The target is an SCP2 domain-containing protein from Actinomycetes.

Target sequence: MKYASQEWLSRQTALQQTFAVRPGATARVQYRLTNAPGGGEIRYYADVRDGRAVEQQLGDDPAADGTMTASFGDSVAILRGELPPTTAFMEGRIKLAGDVAKLGKLMPLTQTAEYKRHLTQLCEETDFS

Starting minibinder sequence: GEKVALFFPGIGPIKLSLDEALEYARKHGASEEVRRRKELLKRWVEEYRKHRKDFPEEEEDDQ

Predicted starting complex, target first:
């Protein structure tokens, strides 16, 4: 399935329903991938509730607690582990804005074994071309 | 230095290092943008530390 397509977002959402419930890991996050194939940007949002993305859709969420912006190419490199992330952040290639307290509750989720397995499976199914 | 994984359900975790960010700022000067990003990362590390305890079964990968 194509990276950053609605199918890809729905698959990621379905995979996360097996996650453990983690009370308070709740936030709405907007994503913007600039310089997308065909020009313009891909925008999507995730509604994360208690450690699970319960909905992800192409488009904008006016109630988002935070926004993550990176170029489409850099976002692929991030997912594939090819981008040096601290340097990219300090250079402004990765931009984070929003409610640090709410988004900070989500941060440890990415260190769980279930999240690492999720990423491995998702990347195996993803067409990044 | 401590590495903080930012949670990005649509992009994946980005493991940031406060020590690396401080070194970057030292080498490239203290521009307003670099200083602002350094302070933002410090705030993220503080929030990460507050909530890390809620995931006691997690193990850190080497970076």

All structures and outcomes here were predicted by computation and judged at the binding interface; none was measured.

Trial 1 applied G10W/E47R to the starting design, the first reference, and predicted affinity was lower. Binder loop residue Gly10 had made a backbone hydrogen bond to target Tyr44, while Glu47 in helix 2 had rested against target Val100 and Ala101. The variant could not be placed reliably, so crowding of the loop by tryptophan is only a possible explanation.

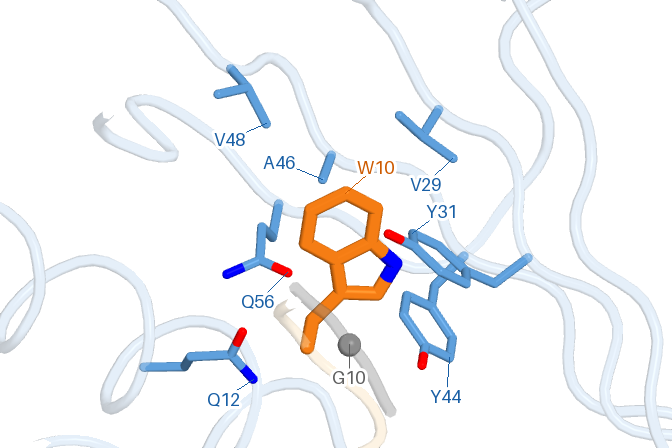
G10W laid onto the earlier pose near target Tyr31, Tyr44 and Val48, with the old side chain gray, the new one orange and target residues blue. The close-ups each come from a single predicted structure, whose polar contacts are dashed; some don't hold up in repeat predictions, and the text doesn't count them.

In trial 2, K15E/Y24E/R52K came out behind in the prediction. Binder Lys15 had sat near the like-charged target Lys116, Tyr24 had covered target Met90 and Glu91, and Arg52 had grazed target Pro108. Putting an acid beside target Glu91 may have outweighed any relief of repulsion at position 15, but the modelled pose was too uncertain to tell.

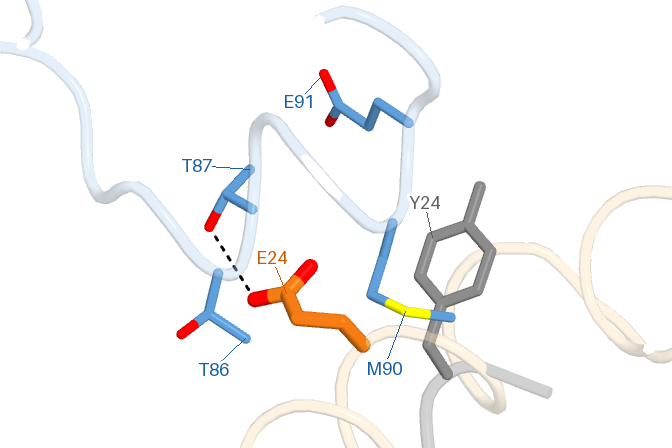
Y24E with target Thr86, Thr87, Met90 and Glu91.

Trial 3, V4Y/Y24M/W44Y, gave a predicted loss. Binder Tyr4 found no stable partner where valine had brushed target Met107. Met24 kept target Met90 and Glu91 and added Thr87, and Tyr44 met the same hydrophobic patch as the larger tryptophan. These contacts explain little, although the binder loop also loosened, with Pro13 leaving target Thr110 and Tyr115, and Ile14 leaving target Ile78.

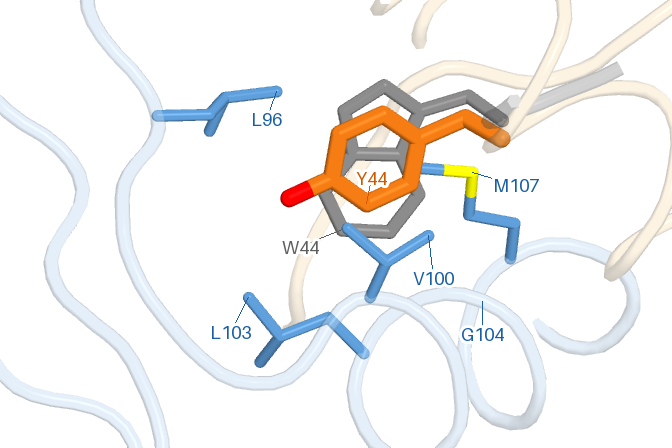
W44Y with target Leu96, Val100, Leu103 and Met107.

With P13R/K38V in trial 4, predicted affinity was higher, and the variant became the reference. Binder Pro13 had lain against target Thr110, Tyr115 and Leu119. Arginine stretched along target Thr110, Lys116 and Leu119 and donated a hydrogen bond to the Thr110 backbone, which proline cannot do. Nearby, binder Ile11 and Gly12 gained backbone hydrogen bonds to target Leu79 and Tyr115, respectively. Position 38 only skimmed target Met90 before and after, so Arg13 is the likelier contributor, though it was not tested alone.

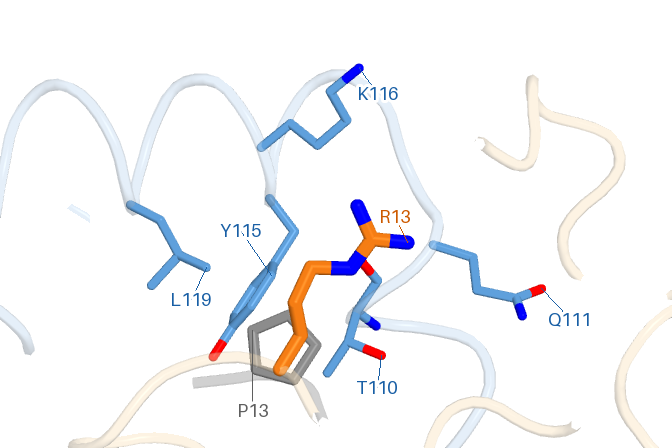
P13R with target Thr110, Tyr115, Lys116 and Leu119.

Trial 5, F8Y/V34G/E47S, left predicted affinity about level, and the reference stayed. Binder Tyr8 kept phenylalanine's contact with target Tyr31, lost Met68 and gained a backbone hydrogen bond to Tyr115. In helix 2, Ser47 exchanged contact with target Ala101 for a hydrogen bond to the Val100 backbone, while position 34 remained peripheral. The new polar contacts may have offset the lost packing.

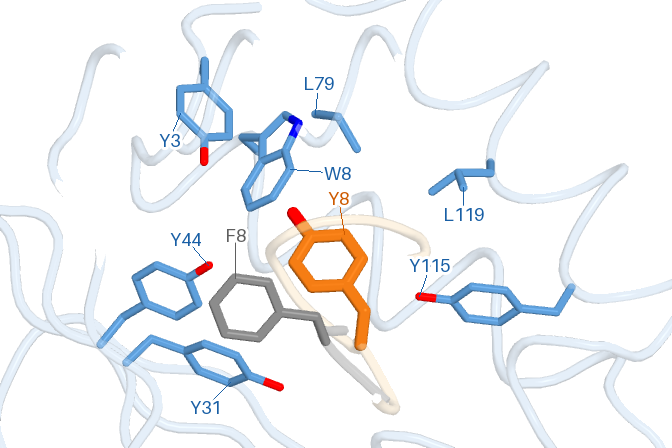
F8Y with target Tyr31, Tyr44, Leu79 and Tyr115.

In trial 6, R13M/V38A produced a predicted loss. Binder Met13 touched target Thr110, Lys116 and Leu119 as arginine had, but could not supply the hydrogen bond to Thr110. The loop's backbone bonds to target Leu79 and Tyr115 disappeared too. With position 38 still marginal, this suggests that arginine's polar tip mattered as well as its length.

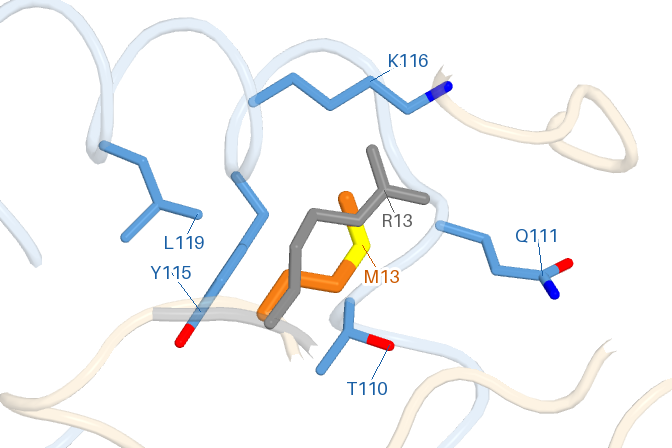
R13M with target Thr110, Tyr115, Lys116 and Leu119.

Trial 7, I11F/L16F, was roughly even in the prediction and was not kept. Binder Phe11 retained isoleucine's contacts with target Ser75 and Ile78 and reached Tyr31, Leu33, Met68 and Ala70, but gave up the backbone bond to Leu79. In strand 2, Phe16 added target Thr86 and Ile94 to leucine's Pro85 and Phe89. There was evidently room for aromatic rings, without a net reward.

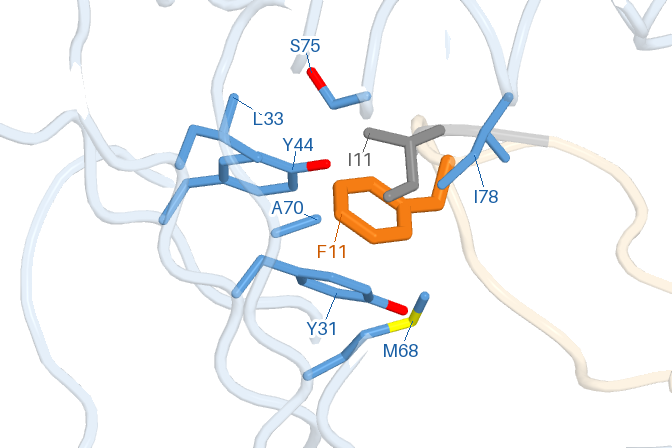
I11F with target Tyr31, Leu33, Met68, Ala70, Ser75 and Ile78.

R37N/E59H, in trial 8, also left predicted affinity essentially unchanged and was set aside. Binder Arg37 had spanned target Phe89 and Met90; the shorter asparagine reached only Met90, hydrogen-bonding to its backbone. In the binder's tail, His59 met target Gln111 where glutamate had lacked a steady partner. These exchanges may have cancelled out.

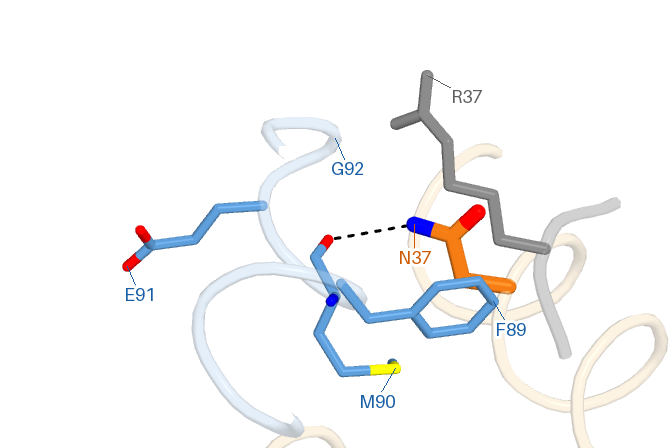
R37N with target Phe89, Met90, Glu91 and Gly92.

Trial 9, F7P/P9W, brought a large predicted gain and became the reference. Binder Phe7 had occupied a mostly hydrophobic site formed by target Val48, Leu106, Leu109, Thr110 and Tyr115. Trp9 took over most of it, extended to target Gly51, Arg52 and Ala53, and hydrogen-bonded to Gln16. Binder Pro7 settled against target Leu96, Leu106 and Met107. Both new residues made backbone hydrogen bonds to target Tyr31, which the old Pro9 had simply leaned on. The loop appears to have been reseated by the pair, so neither mutation can take sole credit.

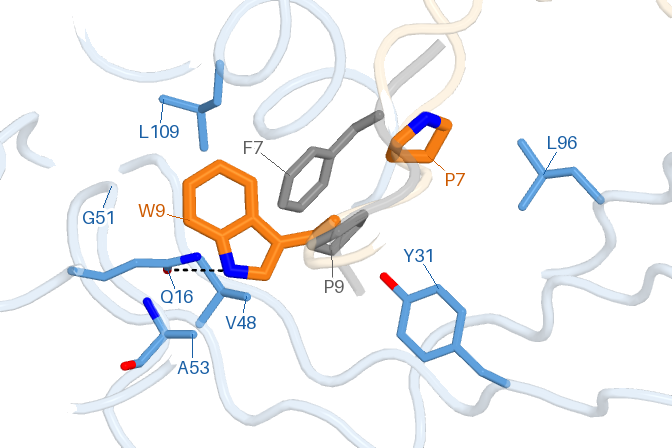
P9W and F7P with target Gln16, Tyr31, Val48, Leu96 and Leu109.

In trial 10, W9P/I11A/R43E came out ahead in the prediction and was carried forward as the reference. Binder Pro9 surrendered tryptophan's broad contacts and made a backbone hydrogen bond to target Tyr115, as did binder Gly12. Ala11 sat against target Tyr31 and Met68, whereas isoleucine had touched Ile78. In helix 2, Glu43 rested on target Val100, which arginine had hardly reached. The contacts do not readily explain a gain after so much packing was lost. Perhaps the smaller residues let the loop backbone fit better once Pro7 was present.

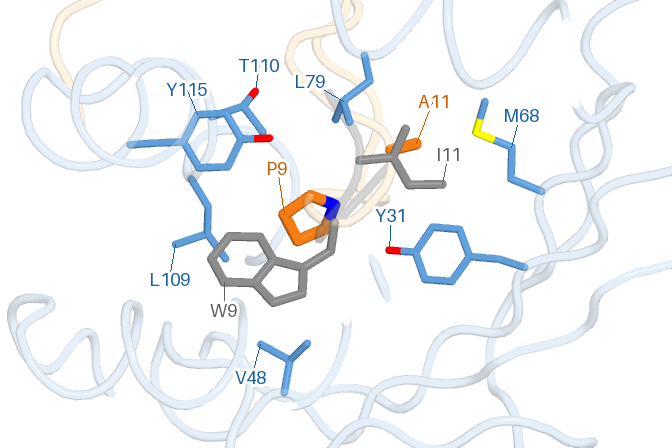
W9P and I11A with target Tyr31, Val48, Met68 and Tyr115.

Trial 11 introduced P7F/K15P/H51A, and predicted affinity was far lower. Binder Pro7 had nestled among target Leu103, Leu106 and Met107, but phenylalanine touched only Thr110. Position 15 moved from target Gln111 to Pro85, and Ala51 lost histidine's contact with target Gly104. Binder Phe8 also came away from target Val29, Gly66 and Thr67. Removing one proline and placing another in a strand plausibly distorted the loop from both ends.

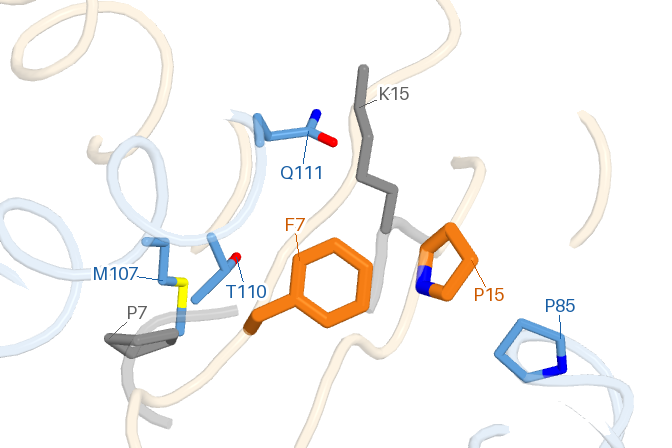
P7F and K15P, with the old binder laid onto the new pose, near target Pro85, Met107, Thr110 and Gln111.

In trial 12, P9Q/I14V/Y48F fell far behind in the prediction. Binder Gln9 traded proline's backbone bond to target Tyr115 for hydrogen bonds to Gln16 and Tyr31. The shorter Val14 kept target Ile78 but exchanged Met68 for Pro85, and Phe48 kept target Met107 but lost Pro108. Binder Gly10 and Ala11 both lost their hold on target Tyr31, suggesting that the new bonds came at the expense of the loop's overall fit.

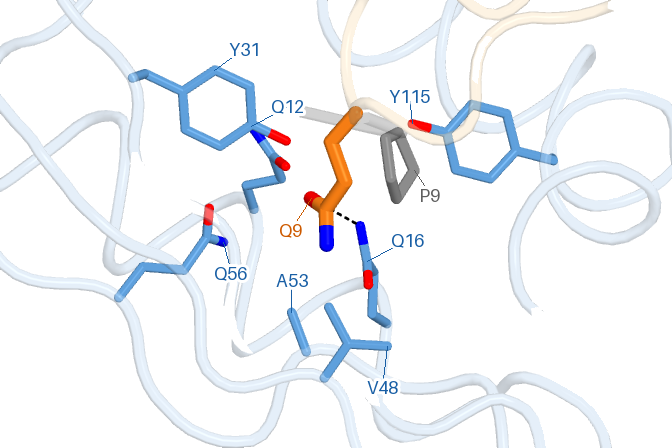
P9Q with target Gln16, Tyr31, Val48 and Tyr115.

Trial 13, A5V/G12R, gave a large predicted loss. In strand 1, binder Val5 only brushed target Met107, Thr110 and Gln111, where alanine had sat against Gln111. Arg12 lost glycine's backbone bond to target Tyr115 and instead touched and hydrogen-bonded to Leu79. Binder Pro7 was drawn away from target Leu103, Leu106 and Met107. Glycine permits backbone angles that other residues resist, and the loop may have relied on that freedom.

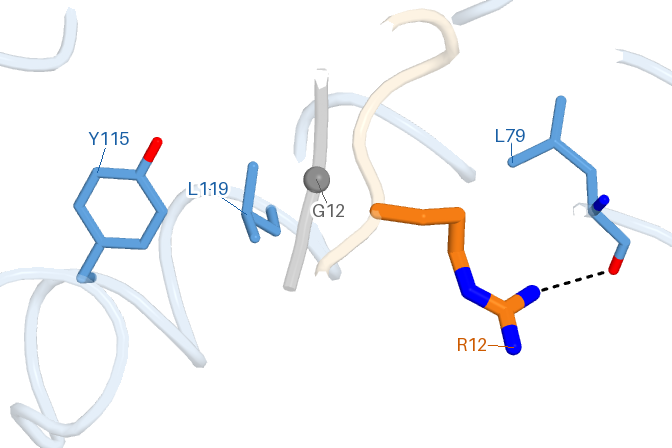
G12R with target Leu79, Tyr115 and Leu119.

With A21V/L40V in trial 14, predicted affinity was much lower. Binder Val21 in helix 1 still touched target Met90, and Val40 in helix 2 kept target Phe89 and added Val100, so the local contacts do not account for the result. The pose shifted, however, separating binder Leu6, Pro7 and Phe8 from target Leu96, Leu103 and Val29, respectively. Beta-branched valine suits helices less well than alanine or leucine and may have altered how they sat.

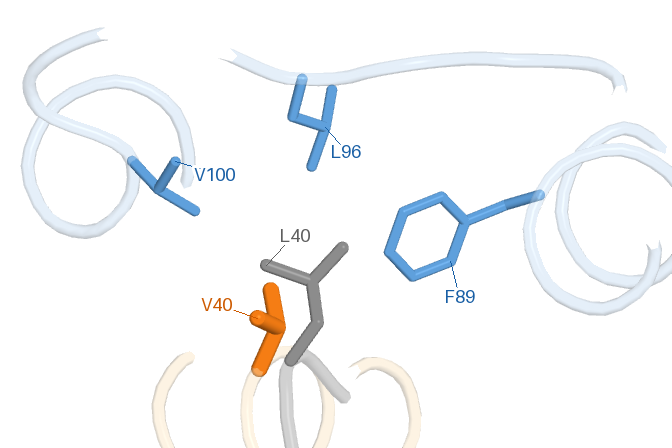
L40V, with the old binder laid onto the new pose, near target Phe89, Leu96 and Val100.

Trial 15, A5Q/G12W, came out far behind in the prediction. Binder Gln5 kept target Gln111, adding a backbone hydrogen bond to it and contact with Thr110. Trp12 reached target Leu33, Met68, Ala70 and Ser75 and hydrogen-bonded to Tyr3. Yet glycine's bond to target Tyr115 was gone, as was the bond from binder Arg13 to target Thr110. As in trial 13, bulk at position 12 probably disturbed the loop, although position 5 changed both times.

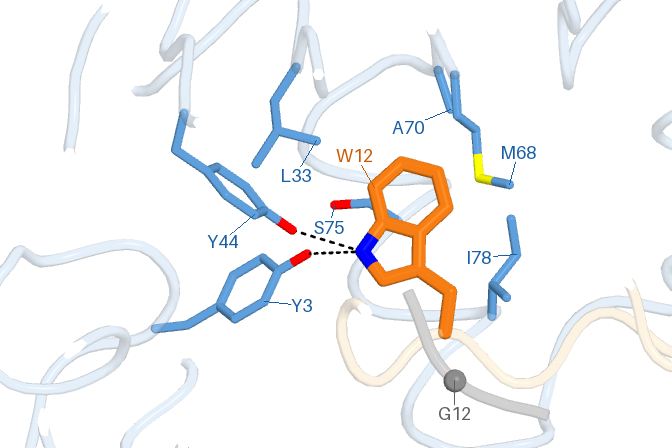
G12W with target Tyr3, Leu33, Met68, Ala70 and Ser75.

In trial 16, P7F/W44I led to a large predicted loss. Binder Phe7 left proline's site at target Leu103, Leu106 and Met107 for Met68 and Ile78. Ile44 retained tryptophan's contacts with target Leu96 and Met107 but exchanged Val100 for Phe89. Binder Val4, Ala5 and Leu6 also lost contacts. Together with trial 11, this points to a role for Pro7 in shaping the loop, though the smaller side chain at position 44 may share the blame.

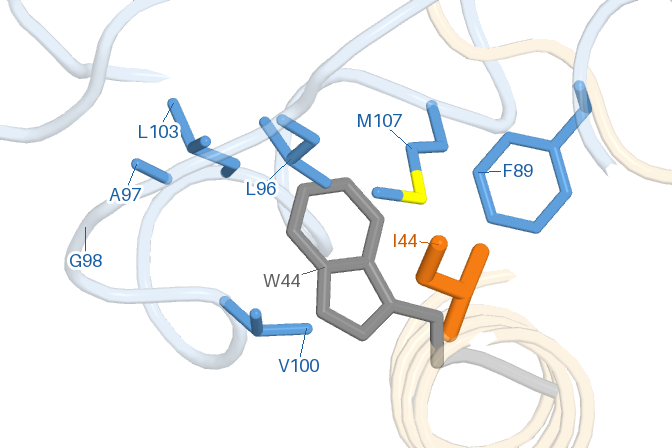
W44I with target Phe89, Leu96, Val100, Leu103 and Met107.

The best design overall was the variant from trial 10. It differed from the start by F7P/I11A/P13R/K38V/R43E, with far higher predicted affinity and a confidently modelled interface.

Its sequence: GEKVALPFPGAGRIKLSLDEALEYARKHGASEEVRRRVELLKEWVEEYRKHRKDFPEEEEDDQ

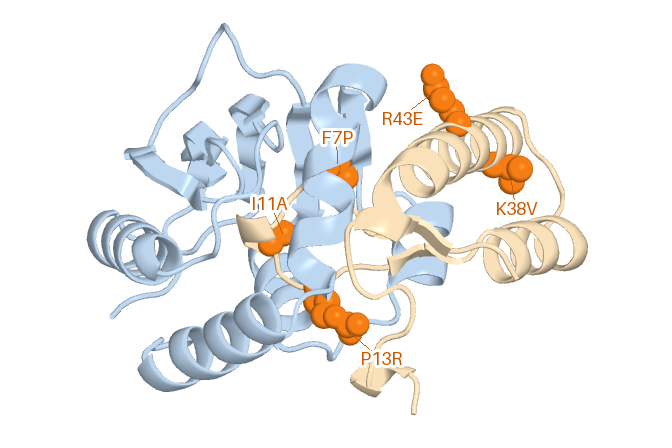
The whole final complex, with the target pale blue, the binder pale orange and side chains that differ from the start as orange spheres.

The predictions favor a binder whose loop, from position 6 to 14, combines a closely fitting backbone with hydrophobic anchors. They favor proline at 7 against target Leu103, Leu106 and Met107, an aromatic ring at 8 beside target Tyr31, and isoleucine at 14 on target Met68 and Ile78. Between these, the compact run of binder Pro9, Gly10, Ala11 and Gly12 supplied backbone hydrogen bonds to target Tyr31 and Tyr115. At 13, the preference was for arginine, which can both lie along the target helix and bond to the backbone of its Thr110.

Outside the loop, the favored design covered target Phe89 and Met90 with binder Leu16, Ala21, Tyr24, Arg37 and Leu40, while binder Ser17 and Glu20 hydrogen-bonded to target Thr86. The rings of binder Trp44, Tyr48, His51 and Phe55 lined the largely nonpolar target surface around Val100, Met107 and Pro108.

The predictions disfavor variants with bulky replacements for binder Gly10 or Gly12, phenylalanine at 7, glutamine at 9, proline at 15, valines at 21 and 40, or smaller residues at 44. Because mutations always came in groups, each of these preferences is an inference. Across the series, added side-chain contact was a poor guide to predicted affinity, and every large loss came with a disturbed loop.